# Design review: a minibinder for a FadR family regulator

The target was a DNA-binding FadR family transcriptional regulator from Actinomycetes.

Target sequence: MKTADRALRGILQRIADGTYPIKAELPPESDIAAELGMSRLSVREAMRELIADGVIAAKQGRRHRIAPTIHWSVRSRELATTVAALEGGSQRLVDELLEARQVLEVEICRLAATRITDEQLEQMQQQVDIMESTRDSLDEADIAANVAADLVFHQVIVDAARNRFLATGMRPLADMLFAVREQTSRSAEVRTDALHHHRQILAALTDRDPGAAADAMAAHMDQTMEASHGLSLS

Starting binder, 75 residues: GMTKREIIENYLEKAKPVRDRLQAAKQRAHDHDHDHDHDEAERRKIDQEIADLLFELGEVLSDFEDQALEHLKNQ

Predicted structure:
């Protein structure tokens, strides 16, 4: 664990609990370092990252301020959990994440339909087989296998679209939604519904039909959004 | 690299103790909120413990995700 990562978490924790209020001036870096029990170098590195993410506003002639959360480039679990704490829950953030995922992944799936290889279709079939074999289980290892299979299923589609910018855009969304995916997969009913949609997506990709692939992914995203209602990012 | 089975077993081994501690801390927060002898400093300590555990759980989940995707790349 890097010391700069500890400083970043310490600062975010103080933002989340109101010790460093939104829109308020931060203490000087030396005071933050003393409060966290960390070196000034580690705090400075954390501050640079938070400035780059839009969490901290650095203005000429002024001490650093905590920016309103609307300005944050929320692309990590740490930032997402901090926003959730400030908003009193994660439902709004989860809804926004799922909406963004739907916009991107439906079109990713459309592109994948004409670009996917037979080897990639075999990889997807293997994941569907795992999802089927673990569908009804209450065993923790089977639930984890189902979660990994779901993750790999979607990643093969992203890879098959062969667009590096769409893949880059998807990565932080998938990462932030992983806790939601793990929670929803604990329900055998949710796993059964998801399996139905995964089969429809795979069938459309096997047919190499872009419209059918996009429609099947959109239906799956609707099911995912319904299953995720009221869940936490943690 | 790790097999699928090893990835899952490692995840379960690491996640369970963090989840158990998180659940216990959340229970202590709940019990404290229903205690007439409120102590804001103590509640803040419990909140800090919960935040630390959530970051630790996030690290465990991130490792699991990375290992599953790395396994895919090696096929």
């Amino acid at each position: 664990m890097k010391t700069a990562d500890r400083a970043l978490r310490g600062i975010l924790q103080r933002i989340a609990d109101g010790t460093y209020p939104i829109k308020a001036e931060l203490p000087p870096e030396s005071d933050i370092a003393a409060e966290l029990g960390m070196s000034r170098l580690s705090v400075r590195e954390a501050m640079r990252e938070l400035i780059a993410d839009g969490v901290i506003a650095a203005k000429q002639g002024r001490r650093h301020r905590i920016a309103p959360t609307i300005h944050w480039s929320v692309r990590s679990r740490e930032l997402a959990t901090t926003v959730a704490a400030l908003e009193g829950g994660s439902q709004r953030l989860v809804d926004e994440l799922l909406e963004a995922r739907q916009v991107l992944e439906v079109e990713i799936c459309r592109l994948a339909a004409t670009r996917i290889t037979d080897e990639q279709l075999e990889q997807m079939q293997q994941q569907v087989d795992i999802m089927e074999s673990t569908r009804d289980s209450l065993d923790e290892a089977d639930i984890a296998a189902n979660v990994a299979a779901d993750l790999v299923f979607h990643q093969v589609i992203v890879d098959a679209a062969r667009n590096r910018f769409l893949a880059t855009g998807m990565r932080p969304l998938a990462d932030m939604l992983f806790a939601v995916r793990e929670q929803t997969s604990r329900s055998a009913e949710v796993r059964t519904d998801a399996l139905h949609h995964h089969r429809q997506i795979l069938a459309a990709l096997t047919d190499r039909d872009p419209g059918a692939a996009a429609d099947a992914m959109a239906a799956h995203m609707d099911q995912t959004m319904e299953a995720s209602h009221g869940l936490s990012l943690s | 690299g790790m097999t699928k089975r090893e990835i899952i077993e490692n995840y379960l081994e690491k996640a369970k103790p963090v989840r158990d501690r998180l659940q216990a801390a959340k229970q202590r927060a709940h019990d404290h909120d229903h205690d007439h002898d409120h102590d804001e400093a103590e509640r803040r300590k419990i909140d800090q413990e919960i935040a630390d555990l959530l970051f630790e759980l996030g690290e465990v989940l991130s490792d699991f995700e990375d290992q599953a995707l790395e396994h895919l790349k090696n096929q």

None of these binders was made or assayed; all structures and binding effects are computed predictions.

## Round 1. Gly58 to Val

The starting design served as the baseline, the best design so far. Its Gly58, in helix 2, only grazed target Arg77. Under the substitution to Val, predicted affinity moved downward. The variant had no reliable docked arrangement, possibly because a branched side chain needed room that glycine had left free. Gly58 stayed.

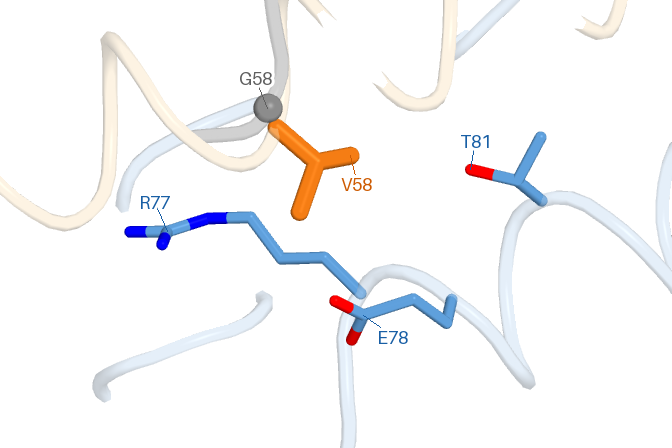
Gly58 to Val near target Arg77, Glu78 and Thr81, with the old side chain gray, the new one orange and target residues blue. Each close-up shows one of several predicted models, with close polar atoms joined by dashes; the discussion ignores those that don't recur across predictions.

## Round 2. Glu59 to Asp

Binder Glu59, in helix 2, formed a salt bridge with target Arg9. Predicted affinity after its substitution to Asp stood above that of the baseline. Asp59 kept the bridge, although it also lay near the like-charged target Glu78. A shorter side chain may have lost less freedom on pairing, but the contacts did not clearly explain the gain. Asp59 entered the baseline.

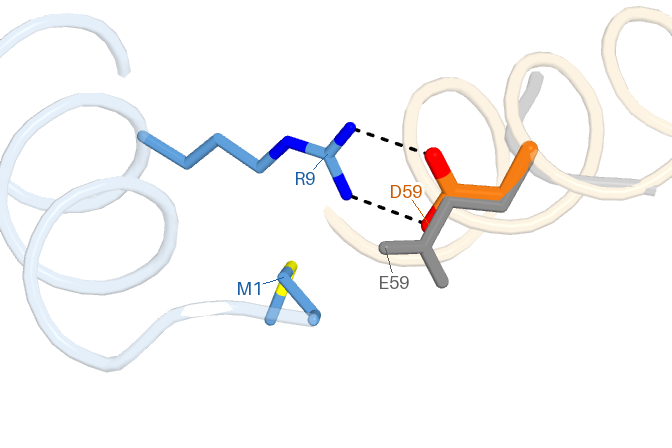
Glu59 to Asp, with target Met1 and Arg9.

## Round 3. Leu69 to Phe

Binder Leu69, late in helix 2, rested against target Leu151 and Gln155. Taken alone, the Phe variant was predicted to bind less tightly than the baseline. The ring found no new partners, while the binder lost a hydrogen bond from its Gly58 backbone to target Arg77 and the contact of its Glu65 with target Phe178. The extra bulk may have nudged the helix. Leu69 stayed.

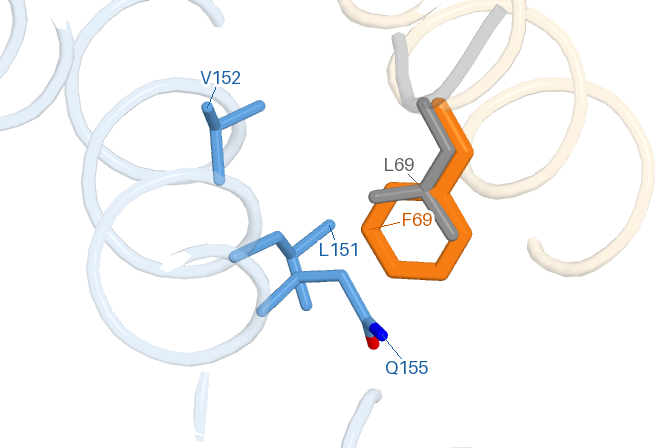
Leu69 to Phe, with target Leu151, Val152 and Gln155.

## Round 4. Phe55 to His

Binder Phe55, midway along helix 2, lay against target Arg9, Gln13, Glu78 and Thr81. Per the model, His probably left recognition of the target intact. It touched Arg9 and hydrogen-bonded to Arg9 and Glu78, but binder Asp59 and Glu65 lost their salt bridges to target Arg9 and Arg77, respectively. A polar ring seemed to suit this largely polar patch, with gains and losses roughly cancelling. Phe55 stayed.

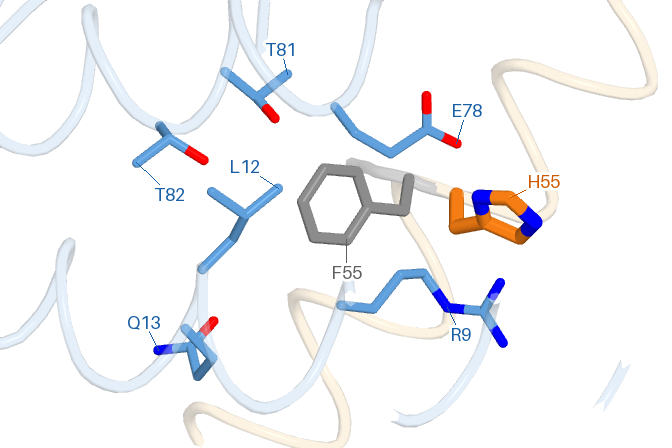
Phe55 to His, with target residues including Arg9, Gln13, Glu78 and Thr81.

## Round 5. Leu54 to Phe, Phe55 to Trp and Gln75 to Arg

In helix 2, binder Leu54 touched target Thr81 and Ser234, and Phe55 occupied the patch around target Arg9. The binder's terminal Gln75 brushed target Gln123. The modeled complex suggested that the three substitutions together loosened binding relative to the baseline.

The binder shifted. Phe54 reached target Val94, Ala179 and Leu233, among others, while Trp55 lay among residues including target Leu93, Leu97 and Met176 and hydrogen-bonded to Ser90. Arg75 found no lasting partner, and the binder's Gly58 backbone lost its bond to target Arg77. Wider hydrophobic contact was evidently not enough, though no single substitution could be blamed. None was kept.

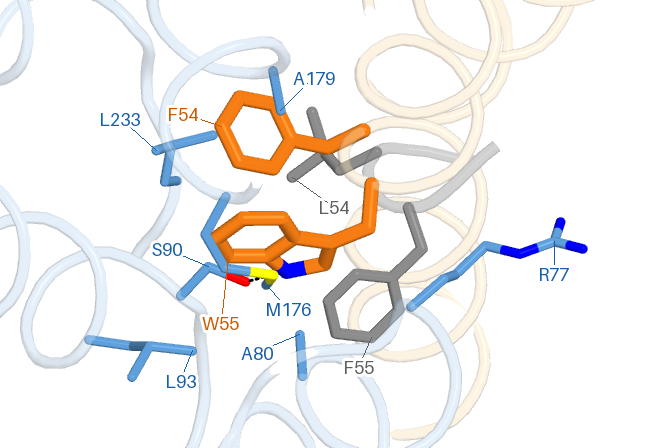
Phe55 to Trp and Leu54 to Phe, with the old binder overlaid on the new pose, near target residues including Leu93, Met176, Ala179 and Leu233.

## Round 6. Ile8 to Met, Leu12 to Phe and Phe55 to Leu

In helix 1, binder Ile8 touched target Ala141 and Ala145, and Leu12 touched target Glu140 and Ala141. Phe55 still lay by target Arg9 and Thr81. Under these substitutions, predicted affinity fell sharply. No dependable pose emerged. Altering both helices at once may have spoiled the fit, but the individual effects could not be separated. The baseline was unchanged.

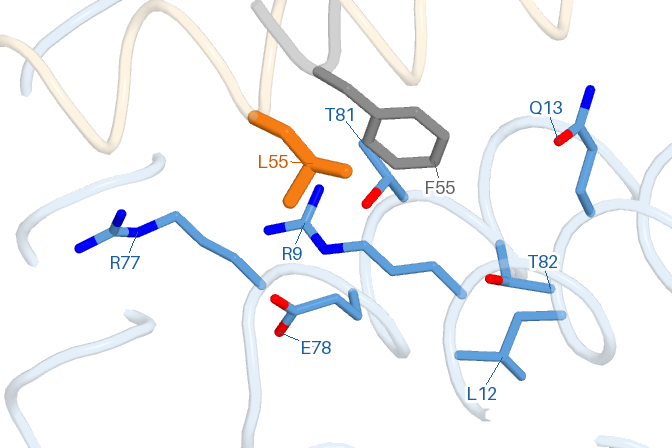
Phe55 to Leu, with target residues including Arg9, Gln13, Glu78 and Thr81.

## Round 7. Ile8 to Met, Leu54 to Tyr and Leu72 to Gln

Binder Ile8 sat on target Ala141 and Ala145, Leu54 on target Thr81 and Ser234, and Leu72, near the end of helix 2, on target Val152, Gln155 and Val156. Predicted affinity after the substitutions stood far below that of the baseline.

Met8 touched target Ala144 and Ala145, Tyr54 contacted target Ser234 and hydrogen-bonded to its backbone, and Gln72 retained only target Val152. Placing a polar amide against valines was a plausible cost, although it was not tested separately. All three were discarded.

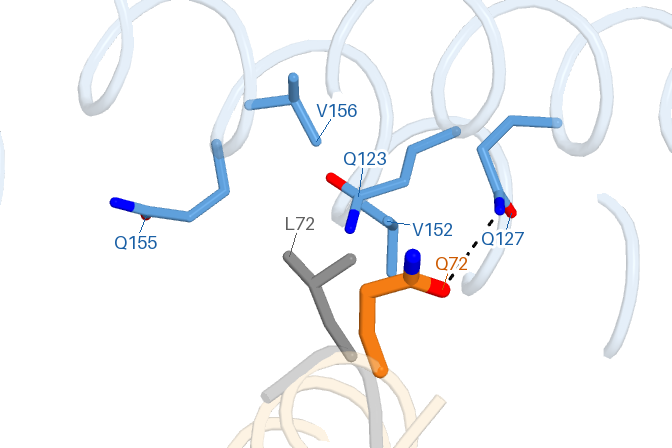
Leu72 to Gln, with target residues including Val152, Gln155 and Val156.

## Round 8. Arg19 to Thr, Ala51 to His and Leu72 to Ser

Binder Arg19, in helix 1, formed a salt bridge with target Glu182 near the like-charged Arg186. In helix 2, Ala51 touched target Gln13, and Leu72 covered target Val152, Gln155 and Val156. Taken as a whole, the variant was predicted to bind far less tightly than the baseline. It could not be placed with confidence. Lost charge, added bulk or reduced hydrophobic cover could each have contributed. The baseline was retained.

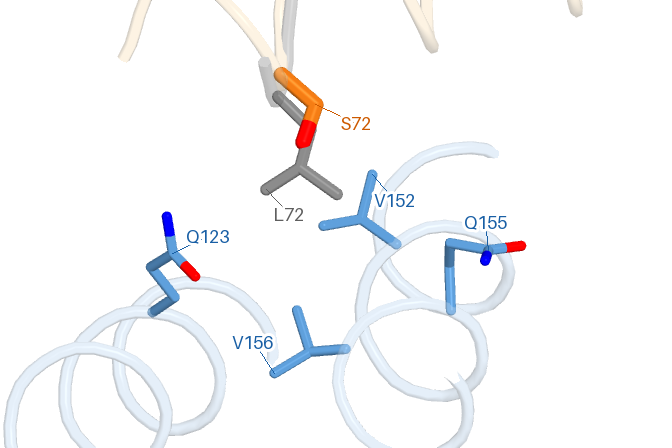
Leu72 to Ser, overlaid on the earlier design's pose, with target Gln123, Val152, Gln155 and Val156.

## Round 9. Asp52 to Glu

Binder Asp52, in helix 2, hydrogen-bonded to target Gln13. Per the model, Glu probably enhanced recognition of the target by a large margin.

Glu52 rested on target Thr81, and the whole binder shifted. Its Phe55 left target Arg9 for a more hydrophobic site formed by Arg77, Ala80, Thr81, Leu173 and Met176. In helix 1, Arg19 gained a salt bridge to target Glu140 and contact with Arg186, while Leu22 reached target Gln183. Binder Ala51 and Leu54 let go of target Gln13 and Ser234, respectively. The benefit probably came from this reseating more than from the added methylene's own contact. Glu52 joined Asp59 in the baseline.

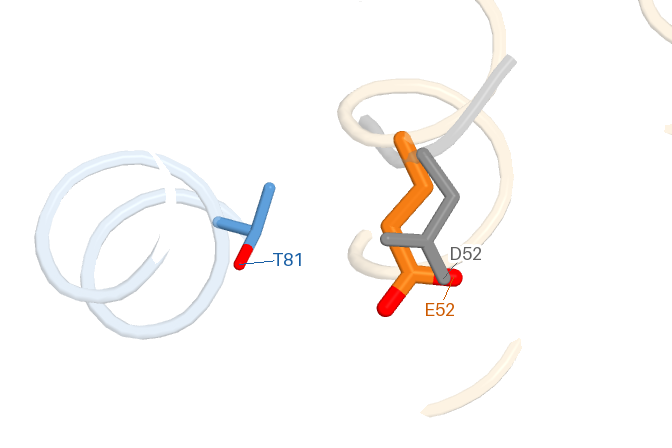
Asp52 to Glu beside target Thr81, with the old binder overlaid on the new pose.

## Round 10. Phe55 to Thr

Binder Phe55 now filled the site between target Arg77, Ala80, Thr81, Leu173 and Met176. The modeled complex suggested that Thr loosened binding relative to the baseline. The binder slid toward its earlier position, with Thr55 on target Arg9, and helix 1 lost contacts with target Glu140, Gln183 and Leu231. A large ring appeared to anchor the newer pose; His had been tolerated, but only in the older one. Phe55 stayed.

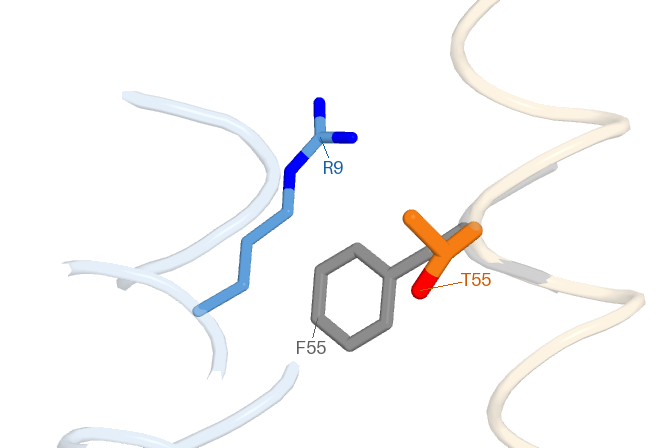
Phe55 to Thr beside target Arg9, with the old binder overlaid on the new pose.

## Round 11. Glu65 to Phe

Binder Glu65, in helix 2, leaned on target Leu151. Under the substitution to Phe, predicted affinity moved downward. The ring additionally reached target Val152, Gln155 and Phe178, but binder Ile8 lost target Ala145, Tyr11 lost its hydrogen bond to target Glu182, and Leu54 lost target Met176. A rigid ring may have gained local contact at the expense of the wider fit. Glu65 stayed.

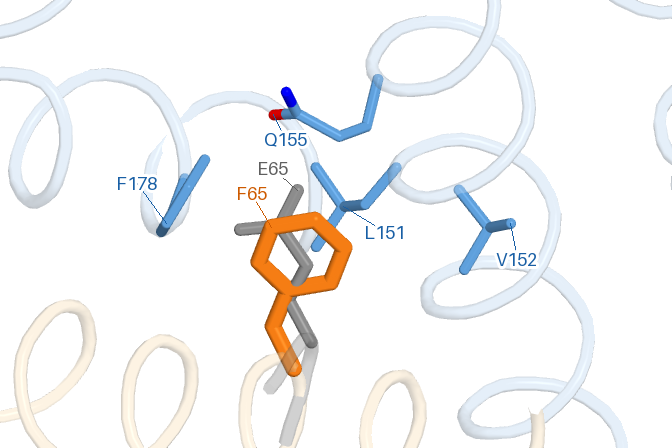
Glu65 to Phe, with target Leu151, Val152, Gln155 and Phe178.

## Round 12. Ser62 to Ile, Glu65 to Arg and Lys73 to Arg

Along helix 2, binder Ser62 touched target Phe178, Glu65 touched target Leu151, and Lys73 had no persistent partner. Predicted affinity after the substitutions stood above that of the baseline.

Ile62 lay against target Asp175 and Phe178. Arg65 stretched over target Leu151, Gln155 and Phe178 and hydrogen-bonded to Gln155, while Arg73 formed a salt bridge with target Asp159. Binder Leu61 also gained target Leu151, although Tyr11 lost its bond to target Glu182 and Leu69 left target Gln155. Nonpolar cover combined with polar pairing probably suited this mixed surface, but the credit belonged to the set. All three entered the baseline.

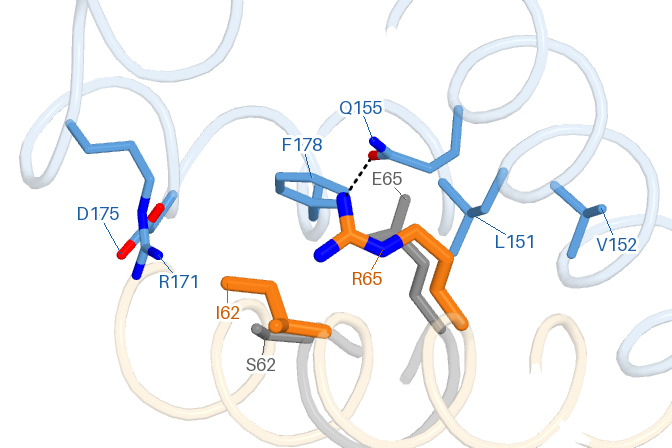
Glu65 to Arg and Ser62 to Ile, with target residues including Leu151, Gln155, Asp175 and Phe178.

## Round 13. Asp20 to Glu

Binder Asp20, in helix 1, had no stable contact with the target. Taken alone, the Glu variant was expected to bind about as tightly as the baseline. Glu20 found no partner either, consistent with a position outside the interface. Asp20 stayed.

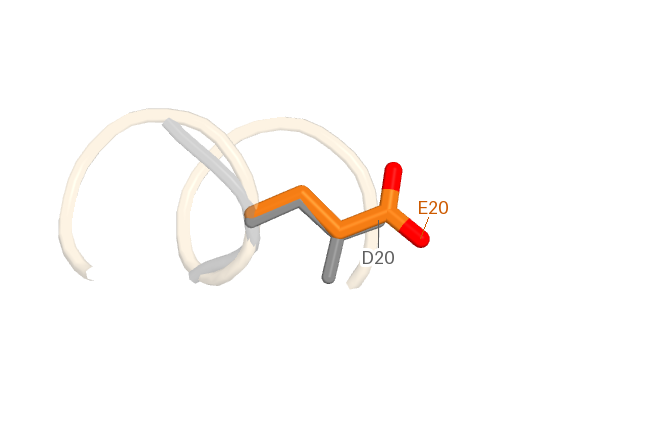
Asp20 to Glu, with no target residue near enough to be drawn.

## Round 14. Arg19 to Lys

Binder Arg19 formed salt bridges with target Glu140 and Glu182 and lay against the like-charged Arg186. Per the model, Lys probably left recognition of the target intact. It preserved the bridges and remained near Arg186 without resting on it, suggesting that the guanidinium group was dispensable. Arg19 stayed.

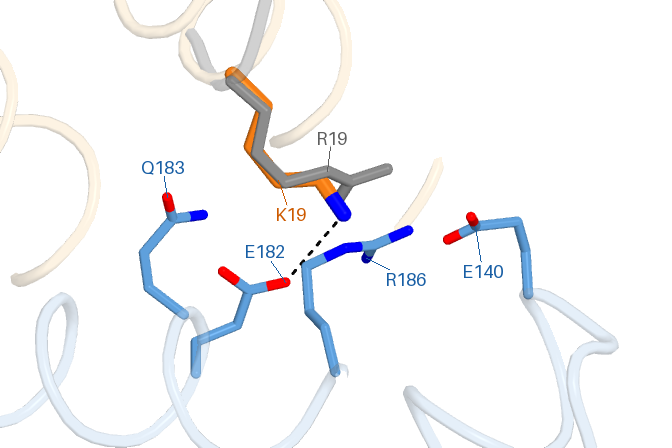
Arg19 to Lys, with target Glu140, Glu182, Gln183 and Arg186.

## Round 15. Leu22 to Phe

Binder Leu22, in helix 1, touched target Gln183. The modeled complex suggested that Phe did not appreciably change binding. The ring also reached target Leu233, and binder Gln23 replaced Lys26 as the hydrogen-bond partner of target Gln183. There seemed to be room for more bulk, but little reward. Leu22 stayed.

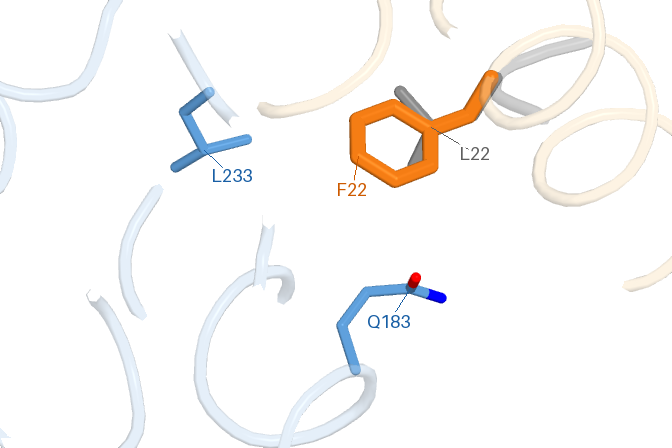
Leu22 to Phe, with target Gln183 and Leu233.

## Round 16. Arg44 to Met

Binder Arg44, early in helix 2, touched target Ala85. Under the substitution to Met, predicted affinity hardly moved. Met44 added contact with target Leu86, while binder Lys26 lost its bond to target Gln183. Either long side chain could apparently cover this spot, with or without a charge. Arg44 stayed.

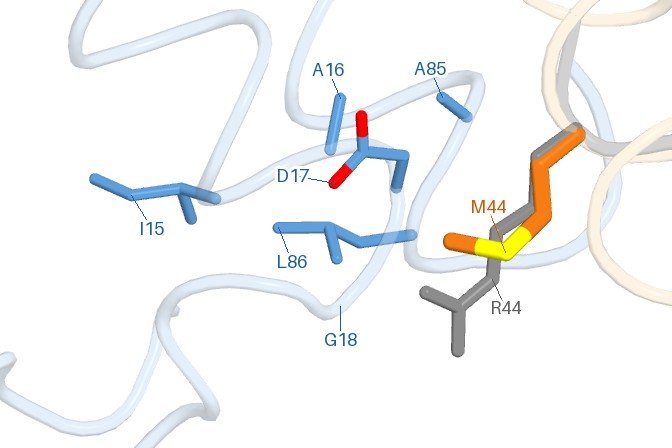
Arg44 to Met, with target residues including Ala85 and Leu86.

## Round 17. Arg19 to Gln

Binder Arg19 still paired with target Glu140 and Glu182 beside Arg186. Predicted affinity after its substitution to Gln stood about level with that of the baseline. Gln19 made only a hydrogen bond to Glu182. Relief from repulsion by Arg186 may have offset the lost salt bridges; together with the Lys result, this suggested that a long polar side chain was sufficient. Arg19 stayed.

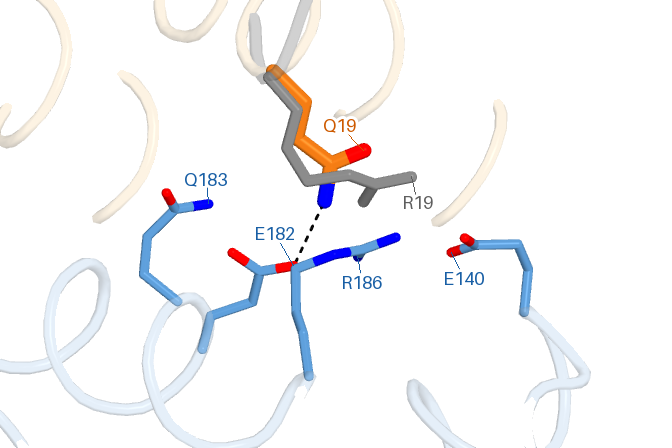
Arg19 to Gln, with target Glu140, Glu182, Gln183 and Arg186.

## Round 18. Gly58 to Leu

In the shifted pose, binder Gly58 lightly brushed target Asp175, Phe178 and Ala179. Taken alone, the Leu variant was predicted to bind far less tightly than the baseline. As with Val, no trustworthy pose was found. Glycine's sparse contacts probably reflected a close approach of the helix to the target, leaving no space for a bulky side chain. Gly58 stayed.

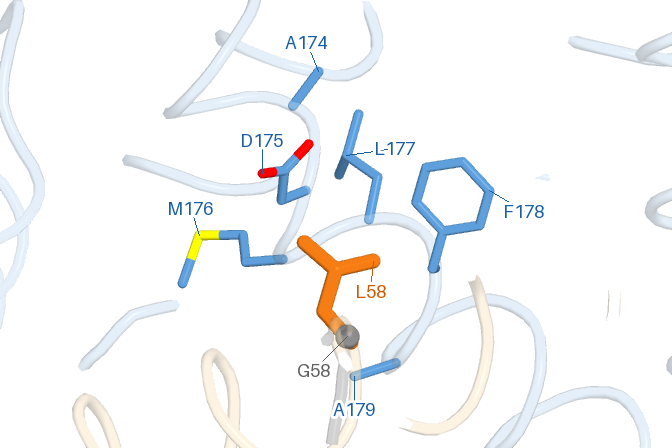
Gly58 to Leu, overlaid on the earlier design's pose, with target residues including Asp175, Phe178 and Ala179.

## The best design and what the target favored

The best design came from round 12 and carried Asp52 to Glu, Glu59 to Asp, Ser62 to Ile, Glu65 to Arg and Lys73 to Arg. It was predicted to bind far more tightly than the starting binder, with a confidently modeled interface.

Final sequence: GMTKREIIENYLEKAKPVRDRLQAAKQRAHDHDHDHDHDEAERRKIDQEIAELLFELGDVLIDFRDQALEHLRNQ

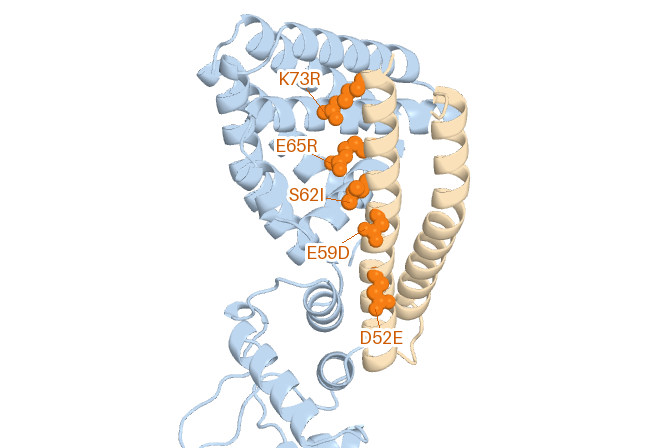
The whole final complex, with the target pale blue, the binder pale orange and side chains that differ from the start as orange spheres.

The predictions favored an interface carried mainly by binder helix 2: Glu52 against target Thr81, a large ring at 55 by target Leu173 and Met176, and glycine at 58. Asp59, first selected beside target Arg9, ended up paired with Arg77. Aliphatic Leu54, Leu57, Leu61 and Ile62 covered the target's Asp175 to Glu182 stretch, while Phe64 lay on target Ala144 and Ala148. Arg65 and Arg73, favored as a set with Ile62, supplied polar partners for target Gln155 and Asp159.

On helix 1, Ile8, Tyr11 and Leu12 gave nonpolar cover to the target's Glu140 to Ala145 patch, though none was varied alone. Position 19 accepted Arg, Lys or Gln, and the substitutions tried at 20, 22 and 44 made little predicted difference.

The predictions argued against bulk at binder position 58, Thr at 55, and Phe at 65 or 69. Polar residues at 72 and larger rings at 54 were also suspect, but only from combined substitutions. Overall, they favored side chains that kept both helices seated over those that merely added local contact.